The target is a bacterial GIY-YIG domain-containing protein.

Target sequence: MFYTYILASKRNGTLYIGVTNNLERRIYEHKNNLIPGFTLKYNIYLLVYYEQIPEINTAIKREKQLKKWNRKWKLDLIERVNPNWNDLSLNWIPASAGMTERENDNGIGF

Starting nanobody, numbered sequentially along the chain: QVQLQESGGGLVQPGGSLRLSCAASGFIFSDYSMSWVRQAPGEGREWVSTIFTPDGFIYYADSVKGRFTIARDNVKNTLYLLMDSLKSDDTAVYYCAREVVGRPGGFYWGQGTQVTVSS

Co-folded model of the target and the binder:
Amino acid sequence: MFYTYILASKRNGTLYIGVTNNLERRIYEHKNNLIPGFTLKYNIYLLVYYEQIPEINTAIKREKQLKKWNRKWKLDLIERVNPNWNDLSLNWIPASAGMTERENDNGIGF
Amino acid sequence: QVQLQESGGGLVQPGGSLRLSCAASGFIFSDYSMSWVRQAPGEGREWVSTIFTPDGFIYYADSVKGRFTIARDNVKNTLYLLMDSLKSDDTAVYYCAREVVGRPGGFYWGQGTQVTVSS
Repeated sequence: MFYTYILASKRNGTLYIGVTNNLERRIYEHKNNLIPGFTLKYNIYLLVYYEQIPEINTAIKREKQLKKWNRKWKLDLIERVNPNWNDLSLNWIPASAGMTERENDNGIGF
Repeated sequence: QVQLQESGGGLVQPGGSLRLSCAASGFIFSDYSMSWVRQAPGEGREWVSTIFTPDGFIYYADSVKGRFTIARDNVKNTLYLLMDSLKSDDTAVYYCAREVVGRPGGFYWGQGTQVTVSS
């Protein structure tokens, strides 16, 4: 699984768009200043949006498409599913716990 | 709350066609990307197609490109999969899926609909 994601410095702040095969690891690296460049320089660490795509070339194509969008379209995309600009990484369930994936009758998880 | 209900599966001959439907409720359907995922007996899950919001950017698995078409009707809150030129390898339970926001790899899905391609 590949992820196209958007980081923000704050609500309505500076945006960064990236792609990764491991979203949890990549966000840890950003927040711990392990990735030099634009996000480190401008303190861009809040995970405000992501999408899941099973194929890398399609994920890269989506990333490039999102980078070409005007700012208003990017803000609208974030606010459709995250109107309060919450950091989506704060409530993650640890993947390495003694239970990897649990199927629910209510259609949560694979 | 989030509810997804697939339908339209059945038995079909090779080369045949089916249209799957997924009725969605409990969320603002037009705000979310939607996927079709299939699972054959004794096999892992395969992502078949995803339609992304709001611009309708689409992913297809290589195994179905040119044969399957994903579509959505945001007025009826319904996701579709039009399947043409069906092969025996397409035999599976087909699920529609929506991401769980804030849980990478987490999805809501329905009960599934069985598609069987057999001569």

Every structure and every effect on binding described here comes from computation, not experiment.

## Step 1: Y59R

With Y59R, the nanobody is predicted to bind much less strongly. Y59 in CDR2 rests against target P54, E55 and T58, whereas the arginine variant cannot be placed reliably. The nearby glutamate might seem to invite a positive charge, but the flat ring probably matters more. The starting design remains the incumbent.

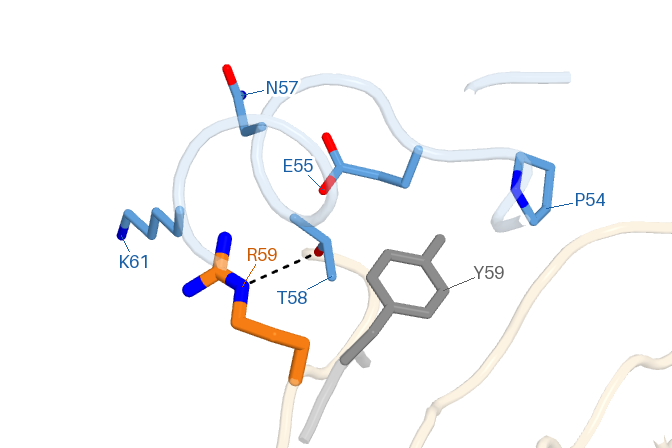
Y59R beside target P54, E55 and T58, with the old side chain gray, the new one orange and target residues blue. The close-ups each come from a single predicted structure, whose polar contacts are dashed; the text counts only contacts that most of the models share.

## Step 2: P54N

Versus the incumbent, P54N binds far worse in the model and is dropped. The binder's own P54, in CDR2, lies against target W69, and asparagine leaves no dependable complex. It may cost both a nonpolar contact and proline's restraint on the loop.

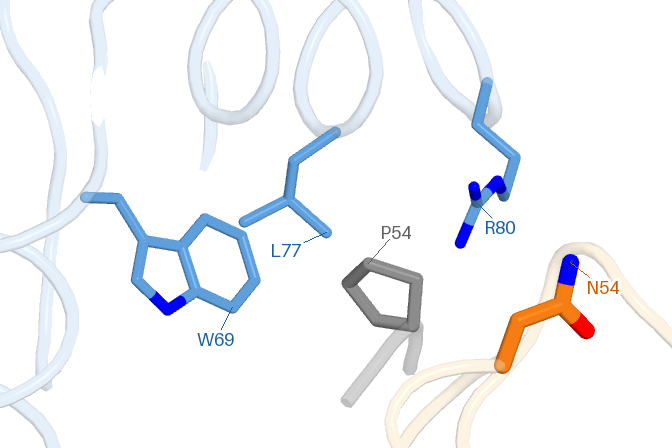
P54N near target W69, L77 and R80.

## Step 3: F107Y

The F107Y variant's predicted affinity is about unchanged. This CDR3 ring stays against target Q52 and trades target F110 for M1. Both the tyrosine and the backbone of binder G106 now hydrogen-bond to Q52, without evident benefit, so F107 stays.

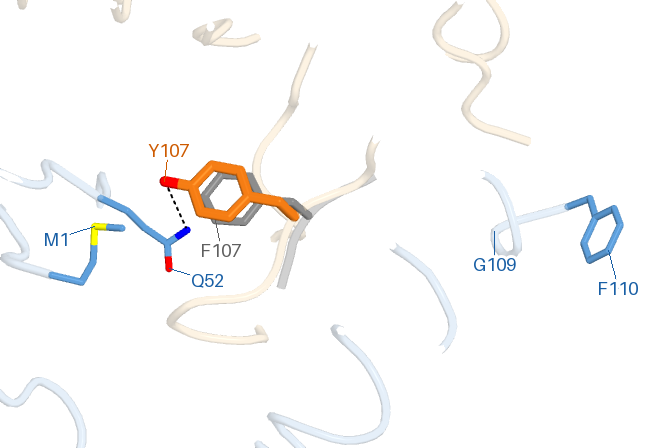
F107Y with target M1, Q52 and F110.

## Step 4: S33P

Next is S33P, and predicted affinity improves. S33 in CDR1 has no consistent partner, and proline only grazes target Y49, while binder D55 loses its contacts with target R62, Q65 and W69. The contacts do not explain the gain, though proline may stiffen CDR1 in a useful shape. S33P is carried forward.

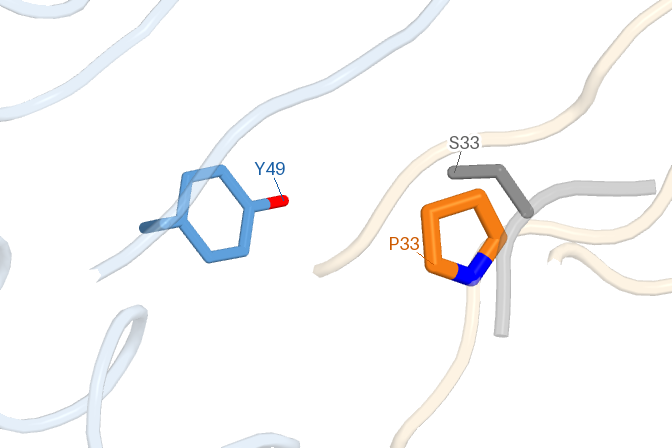
S33P beside target Y49.

## Step 5: P104L

With P104L, the binder is expected to bind about as strongly. Leucine occupies the same largely hydrophobic patch of target Y3, L23, Y50 and W92, and also reaches E24. Elsewhere in CDR3, R103 gains contact with target I93, but V100 and G102 lose backbone hydrogen bonds to target Y50 and W92, respectively. These changes may cancel out, and P104 is retained.

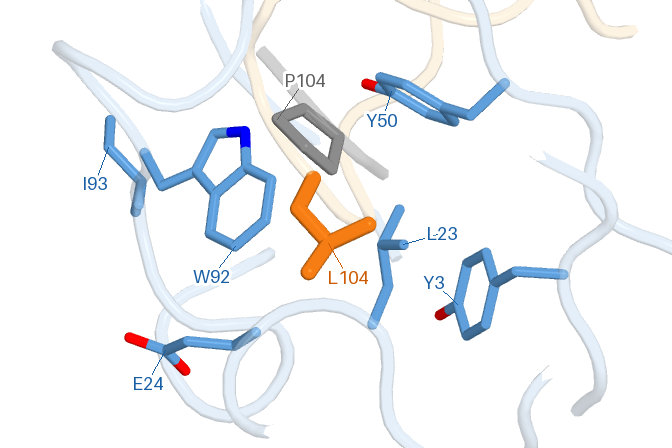
P104L among target Y3, L23, E24, Y50 and W92.

## Step 6: P33F

Against the incumbent, P33F is predicted to bind far worse. Where proline brushes target Y49, phenylalanine gives no credible binding arrangement. Since serine and proline both fit, there is probably too little room for a large ring. P33 stays.

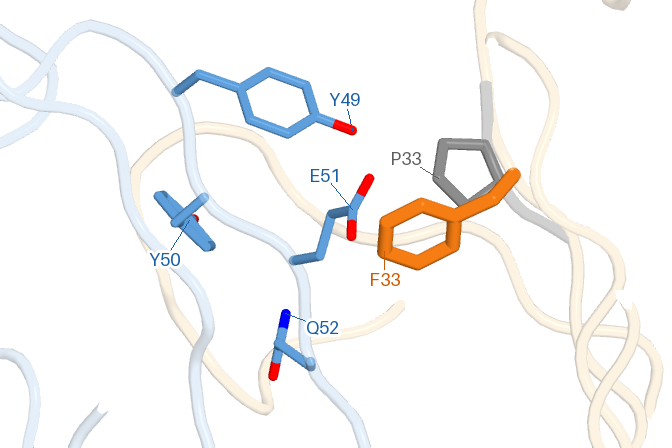
P33F laid onto the earlier design's pose, near target Y49, Y50, E51 and Q52.

## Step 7: Y32V

The Y32V variant's computed affinity falls sharply. Y32 in CDR1 leans on V81 in a target helix, which the shorter valine hardly reaches. CDR3 also changes partners, gaining contacts with target A95 and Y3 but losing others with L88, W92 and Y50. The tyrosine's reach may help seat both loops, and it is kept.

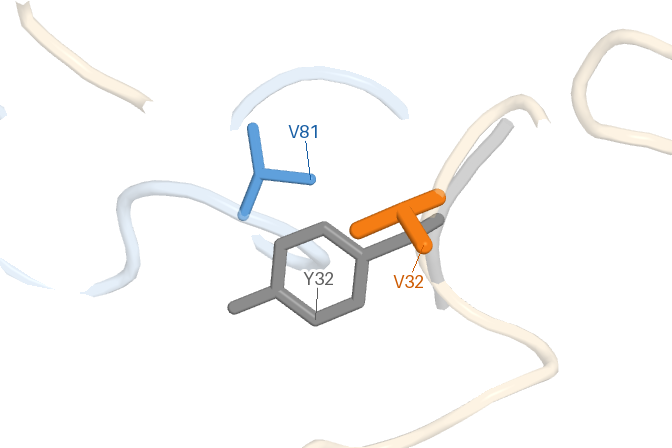
Y32V beside target V81.

## Step 8: G105N

The mutation is G105N, and predicted affinity holds about level. This CDR3 position keeps its backbone hydrogen bond to target Q52, and asparagine adds a bond to target Y3. Binder P104 meanwhile loses touch with target L23, perhaps offsetting the addition. The incumbent stands.

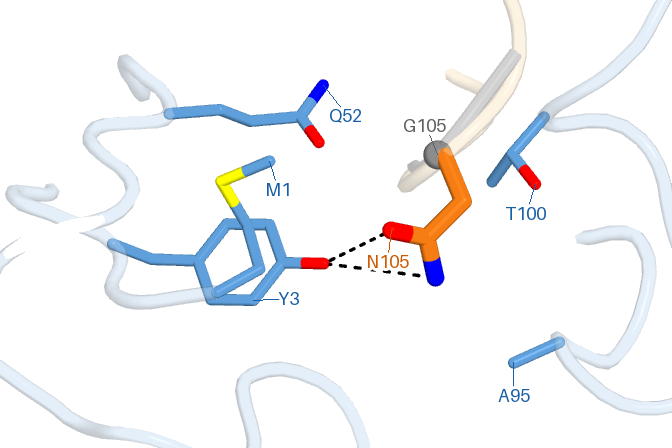
G105N near target M1, Y3 and Q52, with the old binder laid onto the new pose.

## Step 9: F52S

With F52S, the nanobody is predicted to bind much more weakly. F52 in CDR2 covers E51 and I53 on a target strand, and the serine variant finds no convincing placement. A small polar side chain presumably cannot replace that broad surface, so the mutation is dropped.

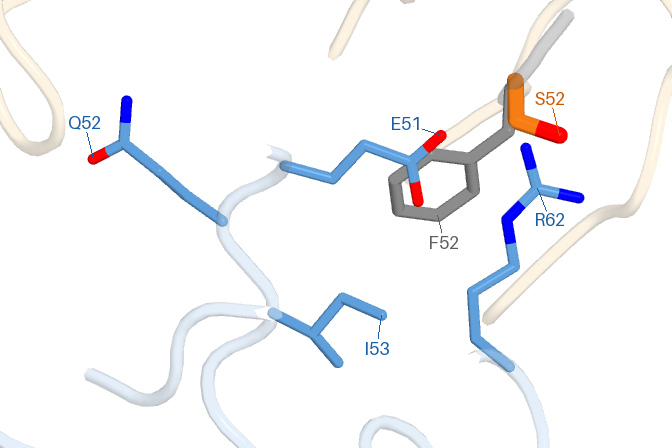
F52S laid onto the earlier design's pose, with target E51, Q52, I53 and R62.

## Step 10: D31N

Versus the incumbent, D31N binds better in the model. This CDR1 residue lies against target R80 either way, but asparagine adds a hydrogen bond to the arginine's backbone. An amide can donate such a bond and a carboxylate cannot, which plausibly outweighs the lost charge attraction. D31N/S33P becomes the incumbent.

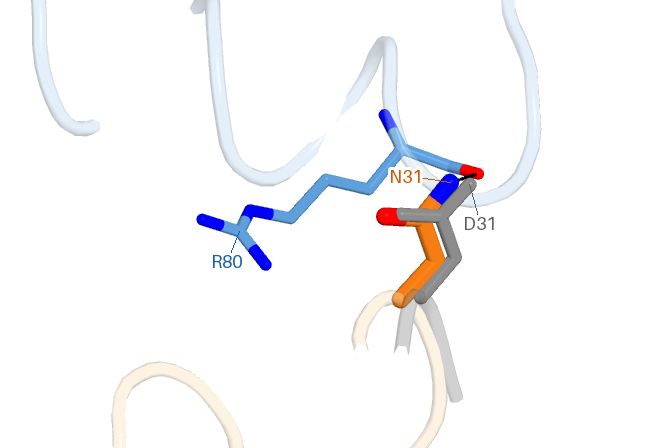
D31N beside target R80.

## Step 11: Y59I

The Y59I variant's predicted affinity drops steeply. Isoleucine keeps target T58 but loses P54 and E55. The binder shifts, and its framework W47 leaves target M1 while new contacts form with target D105 and F110. Hydrophobicity alone seems insufficient at this position, and Y59 stays.

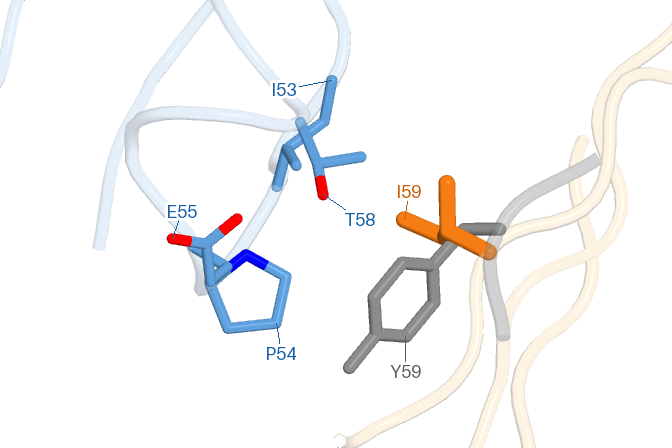
Y59I with target I53, P54, E55 and T58.

## Step 12: Y59F

Next comes Y59F, and modelled affinity is essentially maintained. Phenylalanine preserves the contacts with target P54, E55 and T58, suggesting that the ring does the work and the hydroxyl is dispensable. The incumbent is unchanged.

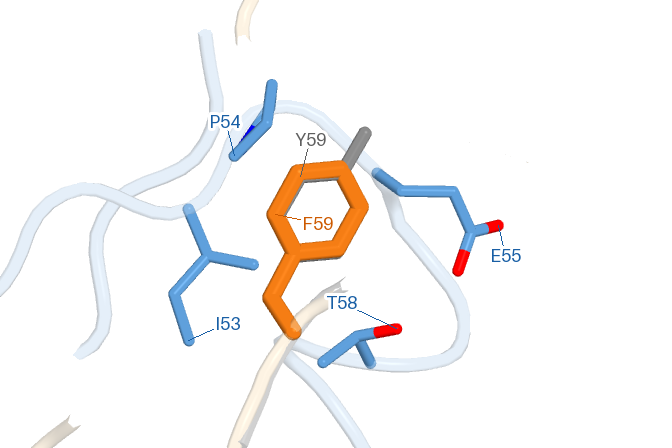
Y59F with target I53, P54, E55 and T58.

## Step 13: Y59K

With Y59K, binding is expected to be far weaker. The ring that meets target P54, E55 and T58 is gone, and no reliable complex emerges. As with arginine, a flexible cation appears a poor substitute for an aromatic face. Y59 is retained.

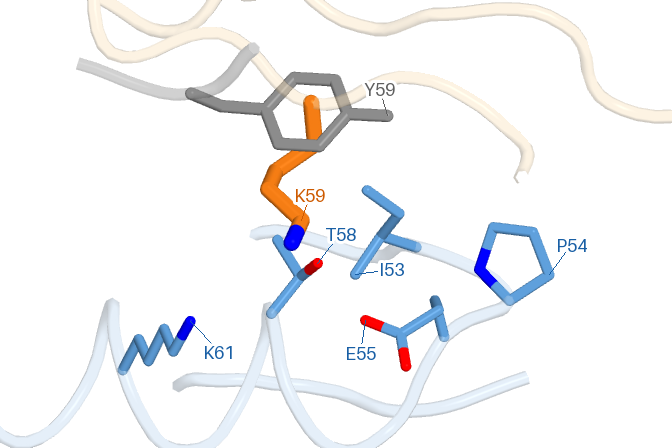
Y59K near target P54, E55, T58 and K61.

## Step 14: F57W

Compared with the incumbent, F57W is predicted to bind far worse. F57 in CDR2 sits against T58, K61 and R62 on a target helix, and tryptophan exchanges K61 for Q65. That modest change hardly explains so large a loss, though the bulkier ring may fit the helix poorly. F57 stays.

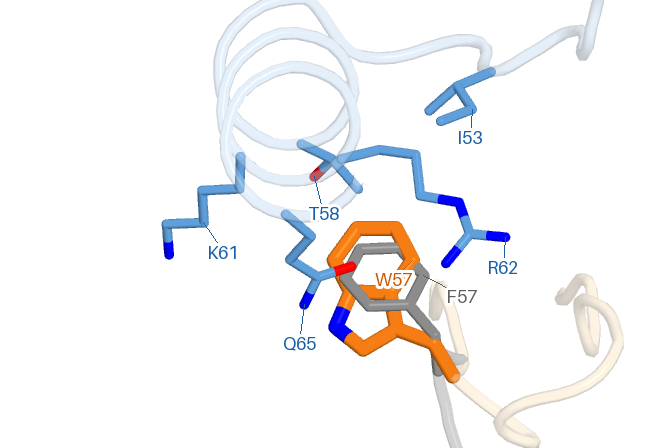
F57W near target T58, K61, R62 and Q65, with the old binder laid onto the new pose.

## Step 15: G106E

The G106E variant's predicted affinity increases. G106 in CDR3 only skims target Q52, and glutamate has no persistent target partner, so direct contacts do not account for the result. Replacing glycine may limit the loop's flexibility. G106E joins the incumbent.

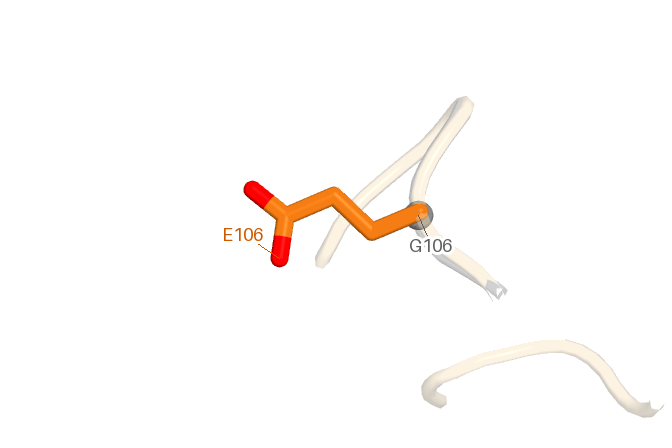
G106E, with no target residue close enough to be drawn.

## Step 16: F52Y

The mutation is F52Y, and computed affinity stays about the same. Tyrosine still covers target E51 and I53 and adds a hydrogen bond to the backbone of Q52. That bond may only repay the cost of taking the hydroxyl out of water. F52 is kept.

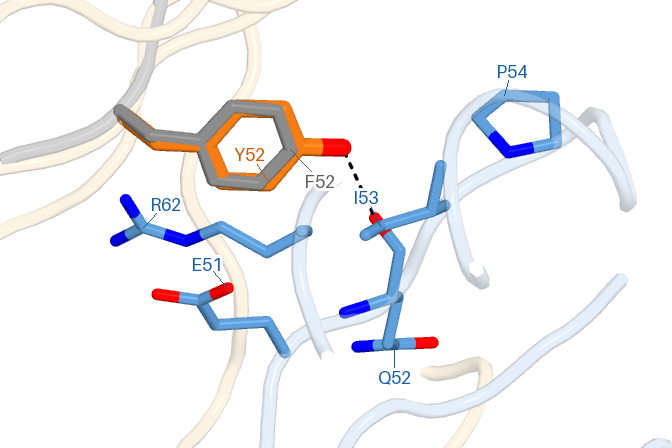
F52Y with target E51, Q52 and I53.

## Step 17: G56D

With G56D, the binder is predicted to bind about as strongly. G56 in CDR2 has no stable contact, and aspartate just reaches target Q65. Binder T53 gains contact with target L77 and R80, and binder F57 with Q65, but binder D55 loses its salt bridge to target R62 and its hydrogen bond to Q65. The exchange appears even, and G56D is not adopted.

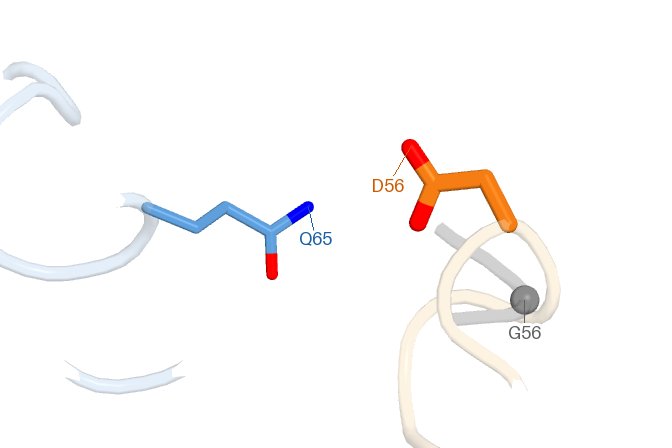
G56D beside target Q65.

## The resulting design

The best design is D31N/S33P/G106E, which has a confidently modelled interface and is predicted to bind far better than the start.

Final sequence: QVQLQESGGGLVQPGGSLRLSCAASGFIFSNYPMSWVRQAPGEGREWVSTIFTPDGFIYYADSVKGRFTIARDNVKNTLYLLMDSLKSDDTAVYYCAREVVGRPGEFYWGQGTQVTVSS

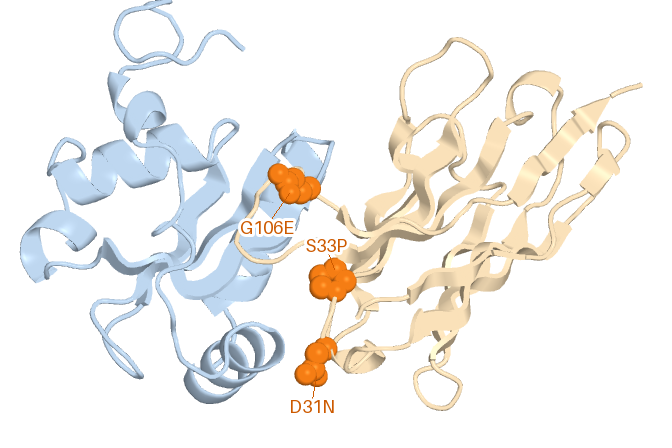
The whole final complex, with the target pale blue, the binder pale orange and the side chains of D31N/S33P/G106E as orange spheres.

## What this target wants

The predictions favor aromatic side chains at the main packing sites. Binder position 52, over target E51 and I53, and position 59, over target P54, E55 and T58, each accept phenylalanine or tyrosine. Position 57 prefers phenylalanine to tryptophan against the target helix. Binder Y32 and P54 are best kept against target V81 and W69, respectively.

CDR3 supplies backbone hydrogen bonds to target Y50, Q52 and W92, with proline or leucine at binder position 104 filling the hydrophobic patch. Around this core, the predictions favor asparagine at 31 for the backbone of target R80, along with proline at 33 and glutamate at 106, both possibly acting through loop shape.

In the binder, they argue against arginine, lysine or isoleucine at 59, serine at 52, valine at 32, asparagine at 54 and extra ring bulk at 33 or 57. An added hydrogen bond is not enough by itself, since F107Y, G105N and F52Y all add hydrogen bonding without a predicted gain.